The target is an HTH arsR-type domain-containing protein from the DPANN group, possibly just one domain of it.

Target sequence: MLAYLEGLVDRKTLAIITALHSKPDQLFHLNSLAQEAKVPVTSTARIIKKLVAKSFAEEIKVGKLSLYKLADNNKNKEIGKLI

Starting binder sequence: MKKRERTLTPRELLAILFQAFSTKDEEAAEEVIKLLKESGITLRDIREELEKMAEQLPSPEAKKFYRRIIAED

In silico complex, binder last:
Amino acid sequence: MLAYLEGLVDRKTLAIITALHSKPDQLFHLNSLAQEAKVPVTSTARIIKKLVAKSFAEEIKVGKLSLYKLADNNKNKEIGKLI
Amino acid sequence: MKKRERTLTPRELLAILFQAFSTKDEEAAEEVIKLLKESGITLRDIREELEKMAEQLPSPEAKKFYRRIIAED
Repeated sequence: MLAYLEGLVDRKTLAIITALHSKPDQLFHLNSLAQEAKVPVTSTARIIKKLVAKSFAEEIKVGKLSLYKLADNNKNKEIGKLI
Repeated sequence: MKKRERTLTPRELLAILFQAFSTKDEEAAEEVIKLLKESGITLRDIREELEKMAEQLPSPEAKKFYRRIIAED
């Protein structure tokens, strides 16, 4: 199902969304998210900021760390059914 | 509104520490170790969990990084 979006959604963005959905309860540090999605760290940083702004992801600050996880909302729940 | 601060559990901190070792991220590893110490947890207290974590690291380079960081603390 999500593969059908490859022609409509940027490939790197799709990879990062897929990584978040694959481990919906995991908190990711930026480098680990980049590794999971197989997307360069600089691209991952740019894309995750956009996903946070659009409420697809949540940023959680712990000390000096910025961590990211799949946002807990209805749109992500529905997207999760398609993966 | 999306910048939430919270306290991680020891288990969550260990999961982030594994990520830091796996990606050889020295700054992230040092910050997590600091947060563990602030929570009252020494590396000695969790030695067995650390060794299990080290066995699961994805490369010899990550394992060498782990040993260096752990030895410094």

All structures and outcomes here are computed predictions, not experimental measurements.

## Trial 1: positions 6, 16 and 31

What follows from changing the binder's Arg6 to Gln, Ile16 to Leu and Glu31 to Asp? In the parent, the best design so far, Arg6 rests on target Ile60 and shares a backbone hydrogen bond with Lys61. Ile16 meets target Leu27 and Leu67. Glu31 hydrogen-bonds to the backbone of target Lys64 and lies against Lys64 and Leu65.

Result: Predicted affinity falls sharply, and the binder has no reliable placement. The shorter Asp may not reach the Lys64 backbone, but any of the changes could be responsible.

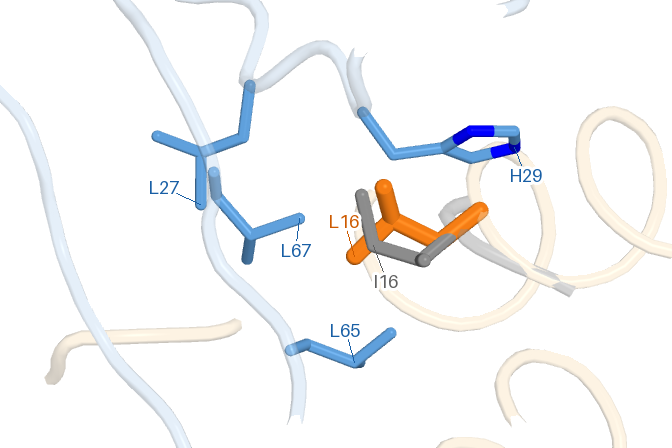
Binder Ile16 to Leu near target Leu27, His29, Leu65 and Leu67, with the old side chain gray, the new one orange and target residues blue. Throughout, dashed lines are the polar contacts of just the one model drawn; the text follows the consensus of the predictions, so the two can differ.

## Trial 2: positions 4, 16 and 35

How does the binder fare with Arg4 to Lys, Ile16 to Leu and Leu35 to Phe? Arg4 forms a salt bridge with target Glu58 and a backbone hydrogen bond with Lys61. Ile16 touches target Leu27 and Leu67, and Leu35 touches Val62.

Result: Predicted affinity drops steeply, leaving the complex uncertain. Charge and hydrophobicity are conserved, so shape may matter, perhaps the bulk of Phe beside Val62.

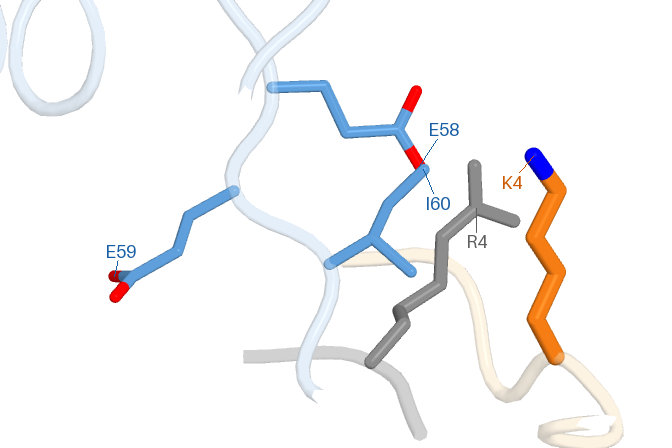
Arg4 to Lys, overlaid on the parent's pose, near target Glu58, Glu59 and Ile60.

## Trial 3: position 31

What does Glu31 to Met do alone? This helix 2 residue contacts target Lys64 and Leu65 and hydrogen-bonds to the Lys64 backbone.

Result: There is a large fall in predicted affinity, and no dependable pose. Met is long enough to pack but lacks a carboxylate, which suggests that the polar tip matters.

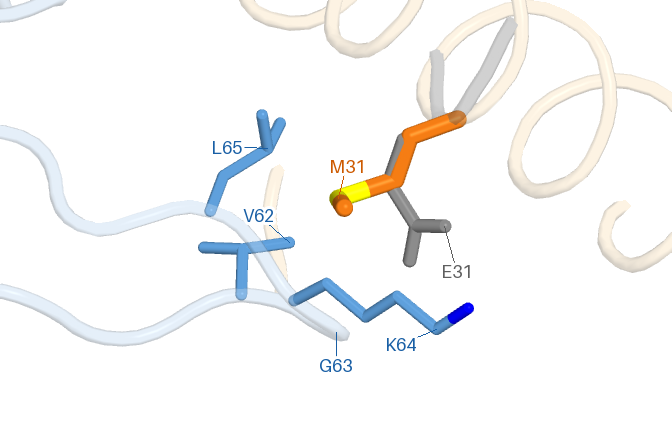
Glu31 to Met, overlaid on the parent's pose, beside target Lys64 and Leu65.

## Trial 4: positions 8, 23 and 28

What about Leu8 to Tyr, Thr23 to Ser and Ala28 to Arg? Leu8 sits against target Val62, Thr23 against Asn31 and Ser32, and Ala28 against His29.

Result: Predicted affinity falls far, with the binder's position unresolved. Tyr and Arg could crowd their neighbours, while Ser gives up a methyl group. These effects cannot be separated.

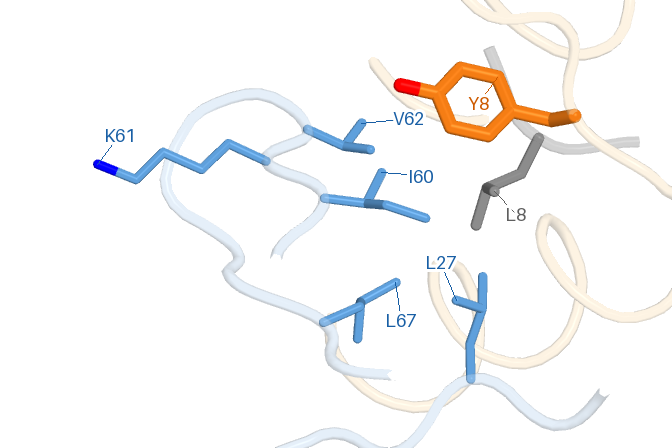
Leu8 to Tyr near target Leu27, Ile60, Val62 and Leu67.

## Trial 5: positions 4, 31 and 32

What happens with Arg4 to Tyr, Glu31 to Ser and Val32 to Pro? Arg4 pairs with target Glu58 and the Lys61 backbone, Glu31 holds Lys64 and Leu65, and Val32 grazes Leu65.

Result: Predicted affinity falls heavily, and no trustworthy arrangement emerges. Ser probably lacks Glu's reach, and Pro may distort helix 2.

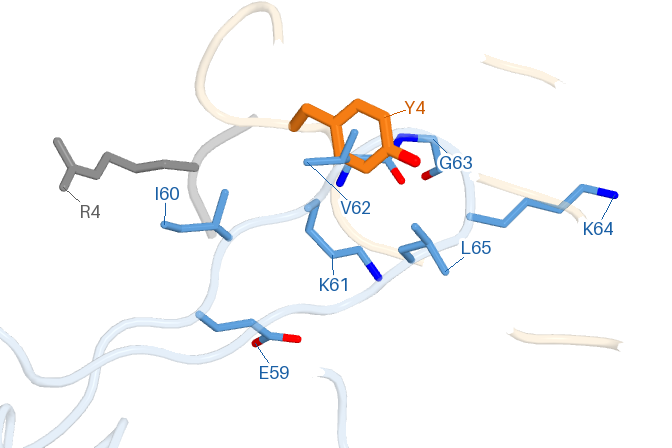
Arg4 to Tyr, overlaid on the parent's pose, alongside target Glu59 through Leu65.

## Trial 6: positions 8, 28 and 31

Where do Leu8 to Asn, Ala28 to Glu and Glu31 to Gly lead? The old residues touch target Val62, His29 and the Lys64–Leu65 pair, respectively.

Result: The variant falls well below the parent in predicted affinity and cannot be placed confidently. Asn is a poor partner for hydrophobic Val62 and Gly removes the side chain that bonds to Lys64, so either could contribute.

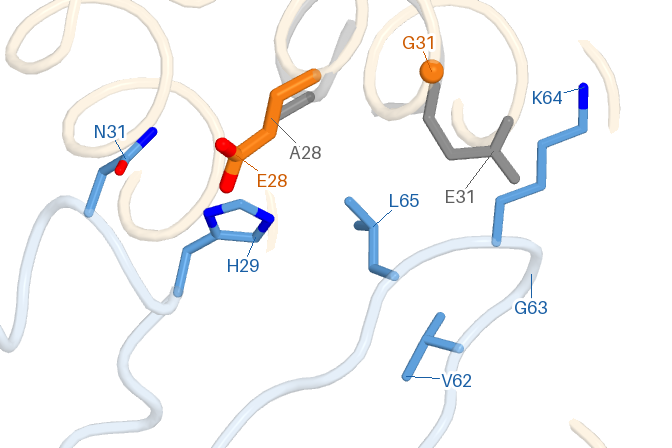
Glu31 to Gly and Ala28 to Glu, overlaid on the parent's pose, near target His29, Lys64 and Leu65.

## Trial 7: position 23

What is the effect of Thr23 to Lys? Thr23, in helix 1, nestles against Asn31 and Ser32 in a target helix.

Result: This single change brings a steep fall in predicted affinity and an uncertain binding mode. A long, charged side chain probably fits poorly where compact Thr sits.

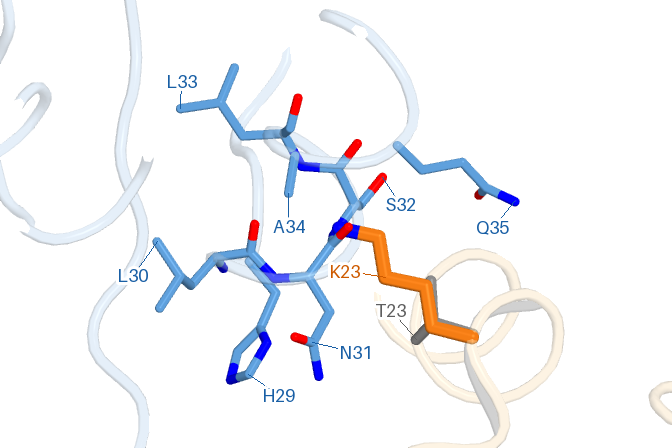
Thr23 to Lys, overlaid on the parent's pose, beside target Asn31, Ser32 and Gln35.

## Trial 8: positions 6, 22 and 28

How do Arg6 to Leu, Ser22 to Thr and Ala28 to Gly play out? Arg6 meets target Ile60 and Lys61, Ser22 brushes Gln35, and Ala28 touches His29.

Result: Predicted affinity falls greatly, without a convincing pose. Gly removes the methyl group facing His29 and may loosen helix 2, although the cause is not isolated.

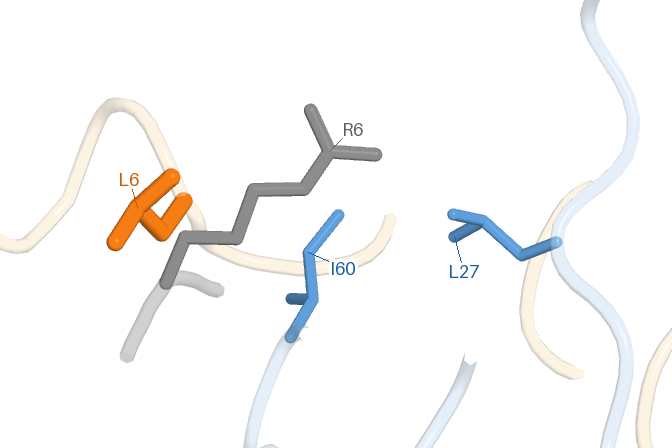
Arg6 to Leu, overlaid on the parent's pose, near target Leu27 and Ile60.

## Trial 9: positions 19, 25 and 31

What comes of Gln19 to Ile, Asp25 to Arg and Glu31 to Trp? Gln19 hydrogen-bonds to target Ser32 and the backbones of Leu27 and His29. Asp25 bonds to target His29 and Asn31, and Glu31 to the Lys64 backbone.

Result: Down goes predicted affinity, by a wide margin, and the placement is unreliable. Replacing all three probably dismantles much of the hydrogen-bond network.

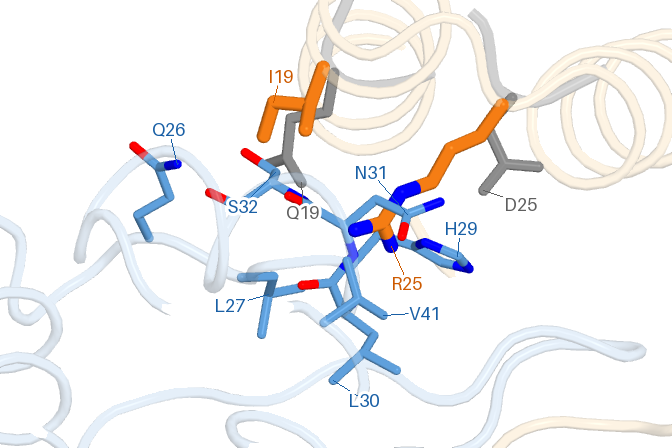
Gln19 to Ile and Asp25 to Arg, overlaid on the parent's pose, near target Leu27, His29, Asn31 and Ser32.

## Trial 10: positions 4 and 31

What if Arg4 goes to Glu and Glu31 to Asn? Arg4 offsets the charge of target Glu58, while Glu31 reaches the Lys64 backbone.

Result: Predicted affinity falls markedly, and the pose is in doubt. Glu4 could repel Glu58. Asn31 can still form hydrogen bonds, but is neutral and may be too short.

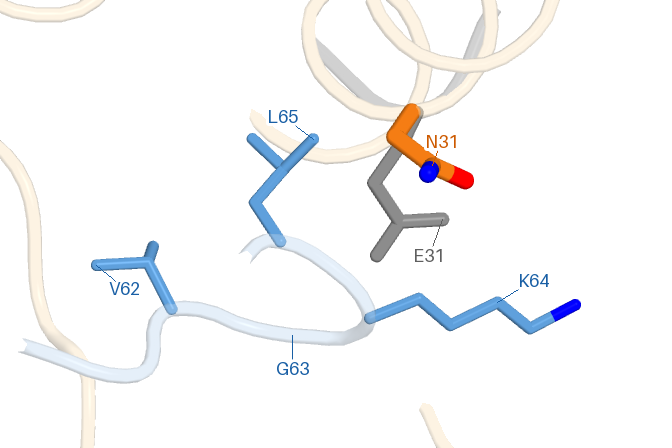
Glu31 to Asn, overlaid on the parent's pose, near target Val62 through Leu65.

## Trial 11: positions 4 and 31

And Arg4 to His with Glu31 to Val? The old side chains again engage target Glu58 and Lys64.

Result: A large fall in predicted affinity comes with no settled pose. Val cannot make Glu31's side-chain hydrogen bond, which might suffice to explain it, whatever His4 does.

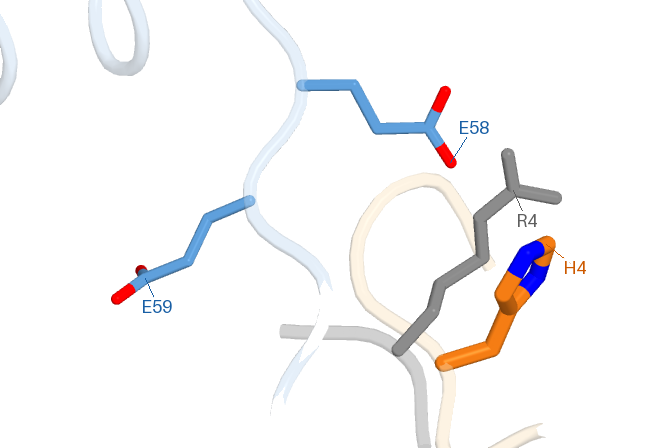
Arg4 to His near target Glu58 and Glu59.

## Trial 12: positions 5 and 31

How does the pairing of Glu5 to Leu and Glu31 to Leu perform? Glu5 lies along target Lys61, and Glu31 along Lys64 and Leu65.

Result: Predicted affinity falls a long way, and the complex is poorly defined. Each change removes a negative charge beside a target lysine, so both are suspects.

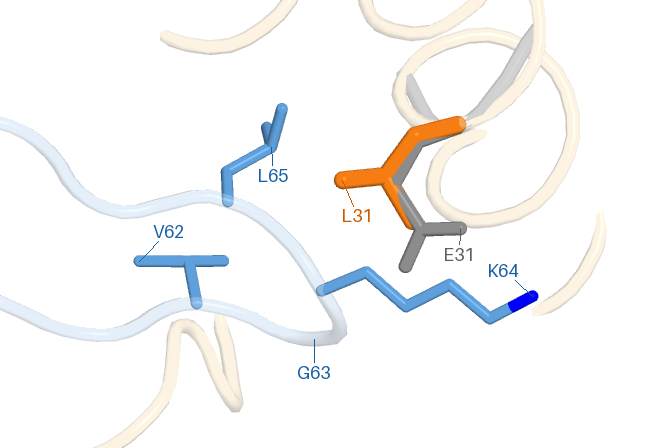
Glu31 to Leu, overlaid on the parent's pose, beside target Lys64 and Leu65.

## Trial 13: position 31

What does Glu31 to Leu do with Glu5 left in place? Glu31 provides both packing on target Lys64 and Leu65 and a hydrogen bond to the Lys64 backbone.

Result: Predicted affinity again falls sharply, with no reliable pose, so this change is enough by itself. As with Met, a hydrophobic side chain apparently cannot replace the carboxylate.

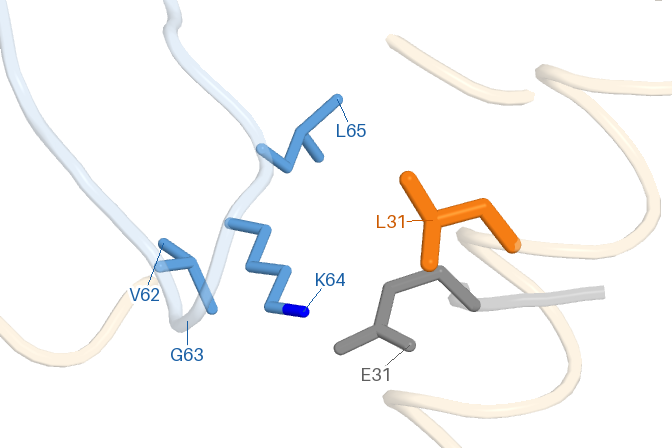
Glu31 to Leu near target Val62, Gly63, Lys64 and Leu65.

## Trial 14: positions 8 and 19

What follows Leu8 to Val and Gln19 to Phe? Leu8 touches target Val62, and Gln19 bonds to Leu27, His29 and Ser32.

Result: The fall in predicted affinity is large, and the binder's location is unclear. Phe offers no amide to those polar partners, and the shorter Val may also lose contact.

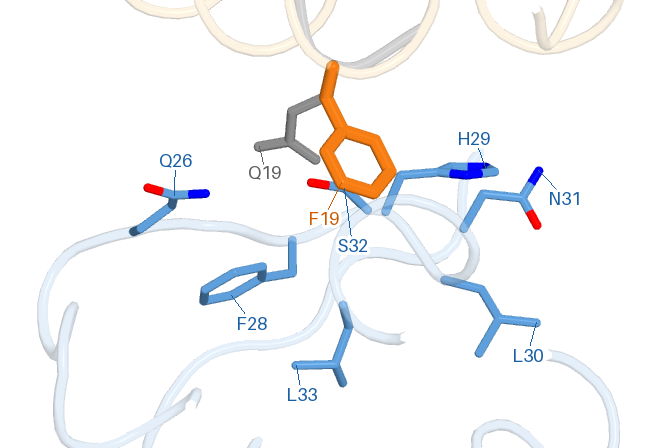
Gln19 to Phe, overlaid on the parent's pose, near target Gln26, His29 and Ser32.

## Trial 15: position 6

What does Arg6 to Tyr do? This loop residue rests on Ile60 in a target strand and shares a backbone hydrogen bond with Lys61.

Result: Predicted affinity rises, and this variant becomes the parent. Tyr6 keeps the Ile60 contact but not the Lys61 bond. Binder Gln19 and Thr23 gain hydrogen bonds to target His29, and Thr23 also packs against it. Binder Ala28 loses its His29 contact, and Arg4 its salt bridge, which thus seems dispensable. The aromatic ring may cover hydrophobic Ile60 better than Arg does.

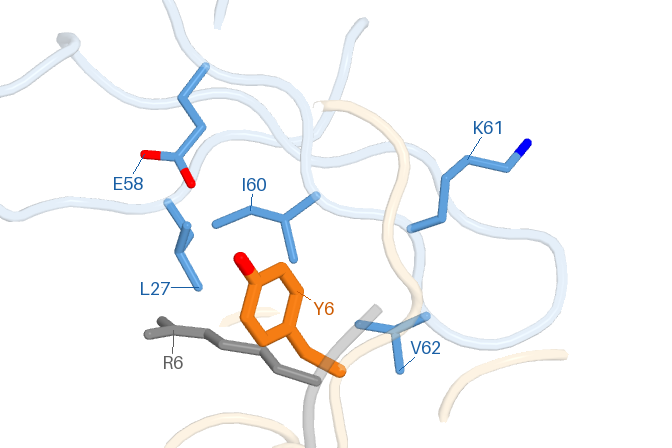
Arg6 to Tyr near target Leu27, Ile60, Lys61 and Val62.

## Trial 16: positions 15, 16 and 60

How do Ala15 to Asn, Ile16 to Leu and Pro60 to Glu affect the Tyr6 parent? Ile16 contacts target Leu27 and Leu67, while binder Ala15 and Pro60 have no consistent target contact.

Result: Predicted affinity rises, and all three changes carry forward. Asn15 skims target Gln26 and Leu27, Leu16 keeps only Leu67, and Glu60 makes no lasting contact. Binder Leu8 now reaches Leu67, Glu12 meets Leu27 and Ala28 returns to His29, while the His29 contacts gained in trial 15 disappear.

Repacking around target Leu27 and Leu67 may explain the gain, though no single change can be credited. Leu16 also appears in trials 1 and 2, so its company evidently matters.

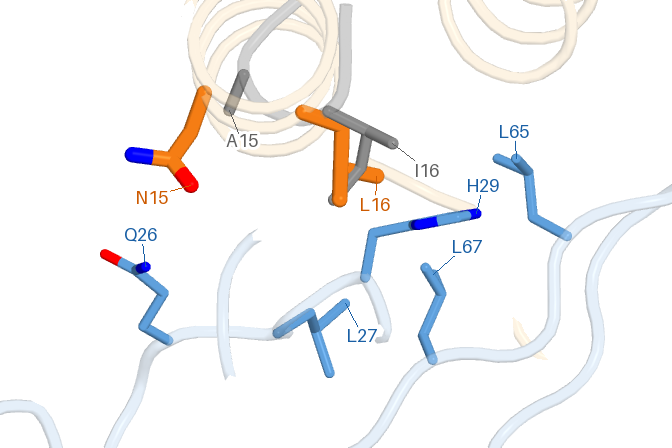
Ile16 to Leu and Ala15 to Asn near target Gln26, Leu27, His29 and Leu67.

## Trial 17: positions 32 and 34

What happens with Val32 to Asp and Lys34 to Arg in helix 2? Val32 only grazes target Leu65, and Lys34 has no persistent partner on the target.

Result: Predicted affinity rises, and both changes join the parent. Asp32 hydrogen-bonds to target His29, while Arg34 brushes Gly63. Binder Leu16 regains Leu27, packs against His29 and bonds to it through its own backbone. Asp may help hold the histidine ring in place, but its effect is not separated from that of Arg34.

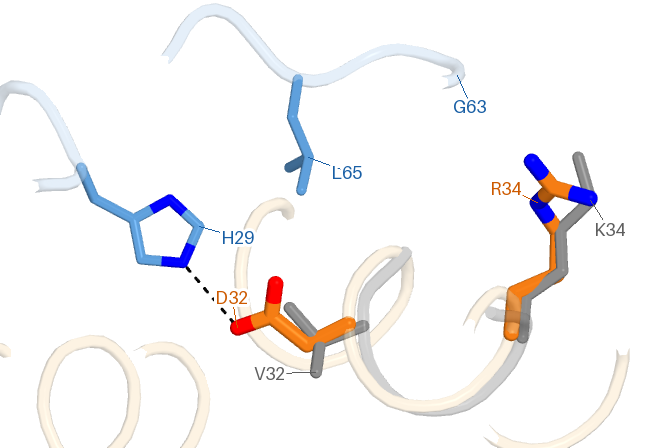
Val32 to Asp and Lys34 to Arg near target His29, Gly63 and Leu65.

## Trial 18: positions 1, 22 and 28

What about Met1 to Asp, Ser22 to Gln and Ala28 to Val? Met1 makes no regular contact, Ser22 lightly touches target Gln35, and Ala28 sits against His29.

Result: Predicted affinity falls steeply, so the parent stays. Asp1 and Gln22 leave their contacts much as before. Val28 touches both His29 and Leu65, but binder Leu16 and Asp32 lose their hydrogen bonds to His29. The larger Val may nudge the histidine aside, though the other changes could contribute.

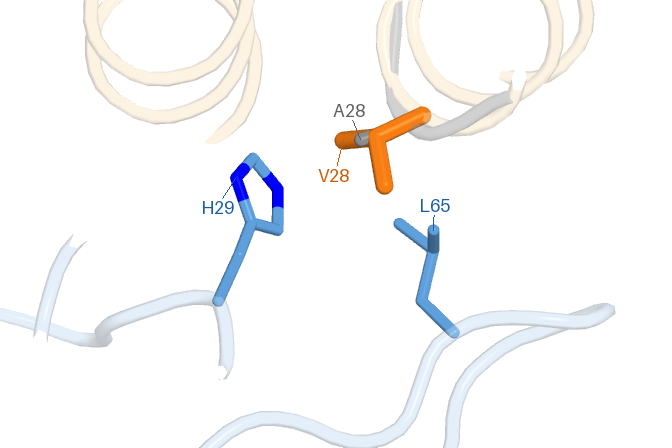
Ala28 to Val beside target His29 and Leu65.

## Trial 19: positions 3 and 12

How does the binder respond to Lys3 to Asn and Glu12 to Gln? Lys3 has no steady partner on the target, and Glu12 leans on target Leu27.

Result: Predicted affinity is essentially unchanged, and the parent is kept. Asn3 makes no lasting contact, and Gln12 touches Leu27 only lightly. Neither old charge appears important.

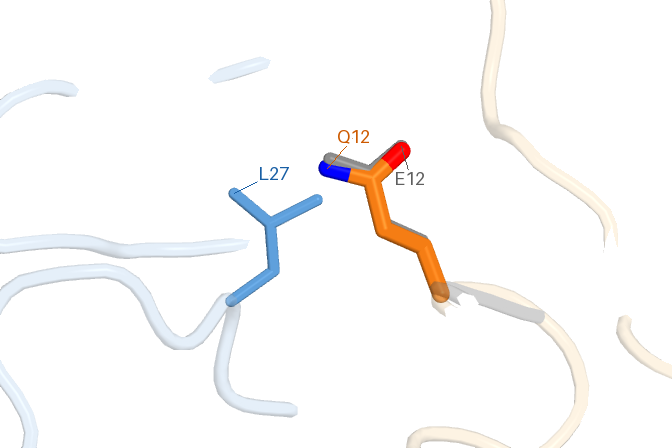
Glu12 to Gln beside target Leu27.

## The design and its target

The best design comes from trial 17 and carries Tyr6, Asn15, Leu16, Asp32, Arg34 and Glu60. Its predicted affinity is far above that of the start, and its interface is modelled with confidence.

Final binder sequence: MKKREYTLTPRELLNLLFQAFSTKDEEAAEEDIRLLKESGITLRDIREELEKMAEQLPSEEAKKFYRRIIAED

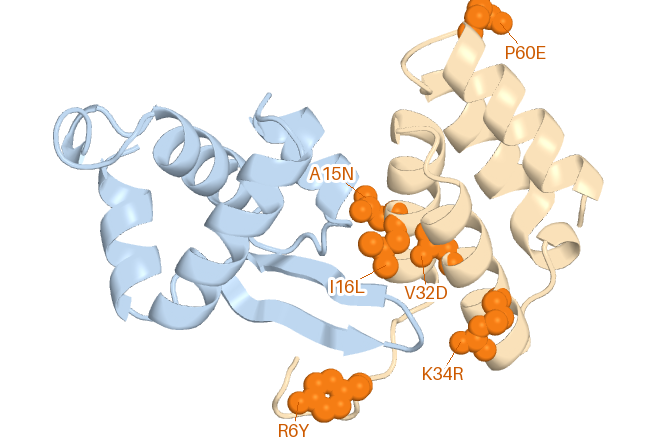
The final complex, with the target pale blue, the binder pale orange and side chains that differ from the start as orange spheres.

The predictions favor hydrophobic cover for the target's strands and nearby Leu27. Binder Tyr6 lies on Ile60, Leu8 on Val62 and Leu67, Leu16 on Leu27 and Leu67, and Leu35 on Val62 and Leu65. Of these, only Tyr6 is shown to help on its own.

They also favor well-placed polar groups. Binder Glu31 bonds to the target's Lys64 backbone, Gln19 to Ser32 and the Leu27 and His29 backbones, Asp25 to Asn31, and Asp32 to His29. Compact residues suit the spaces between, with binder Thr23 against target Asn31 and Ser32, and Ala28 against His29.

Avoid replacing binder Glu31, especially with Met or Leu, and avoid Lys at position 23. Hydrophobic replacements for Gln19 and any change to Ala28 also look unfavorable in the predictions, though that evidence comes only from combined changes.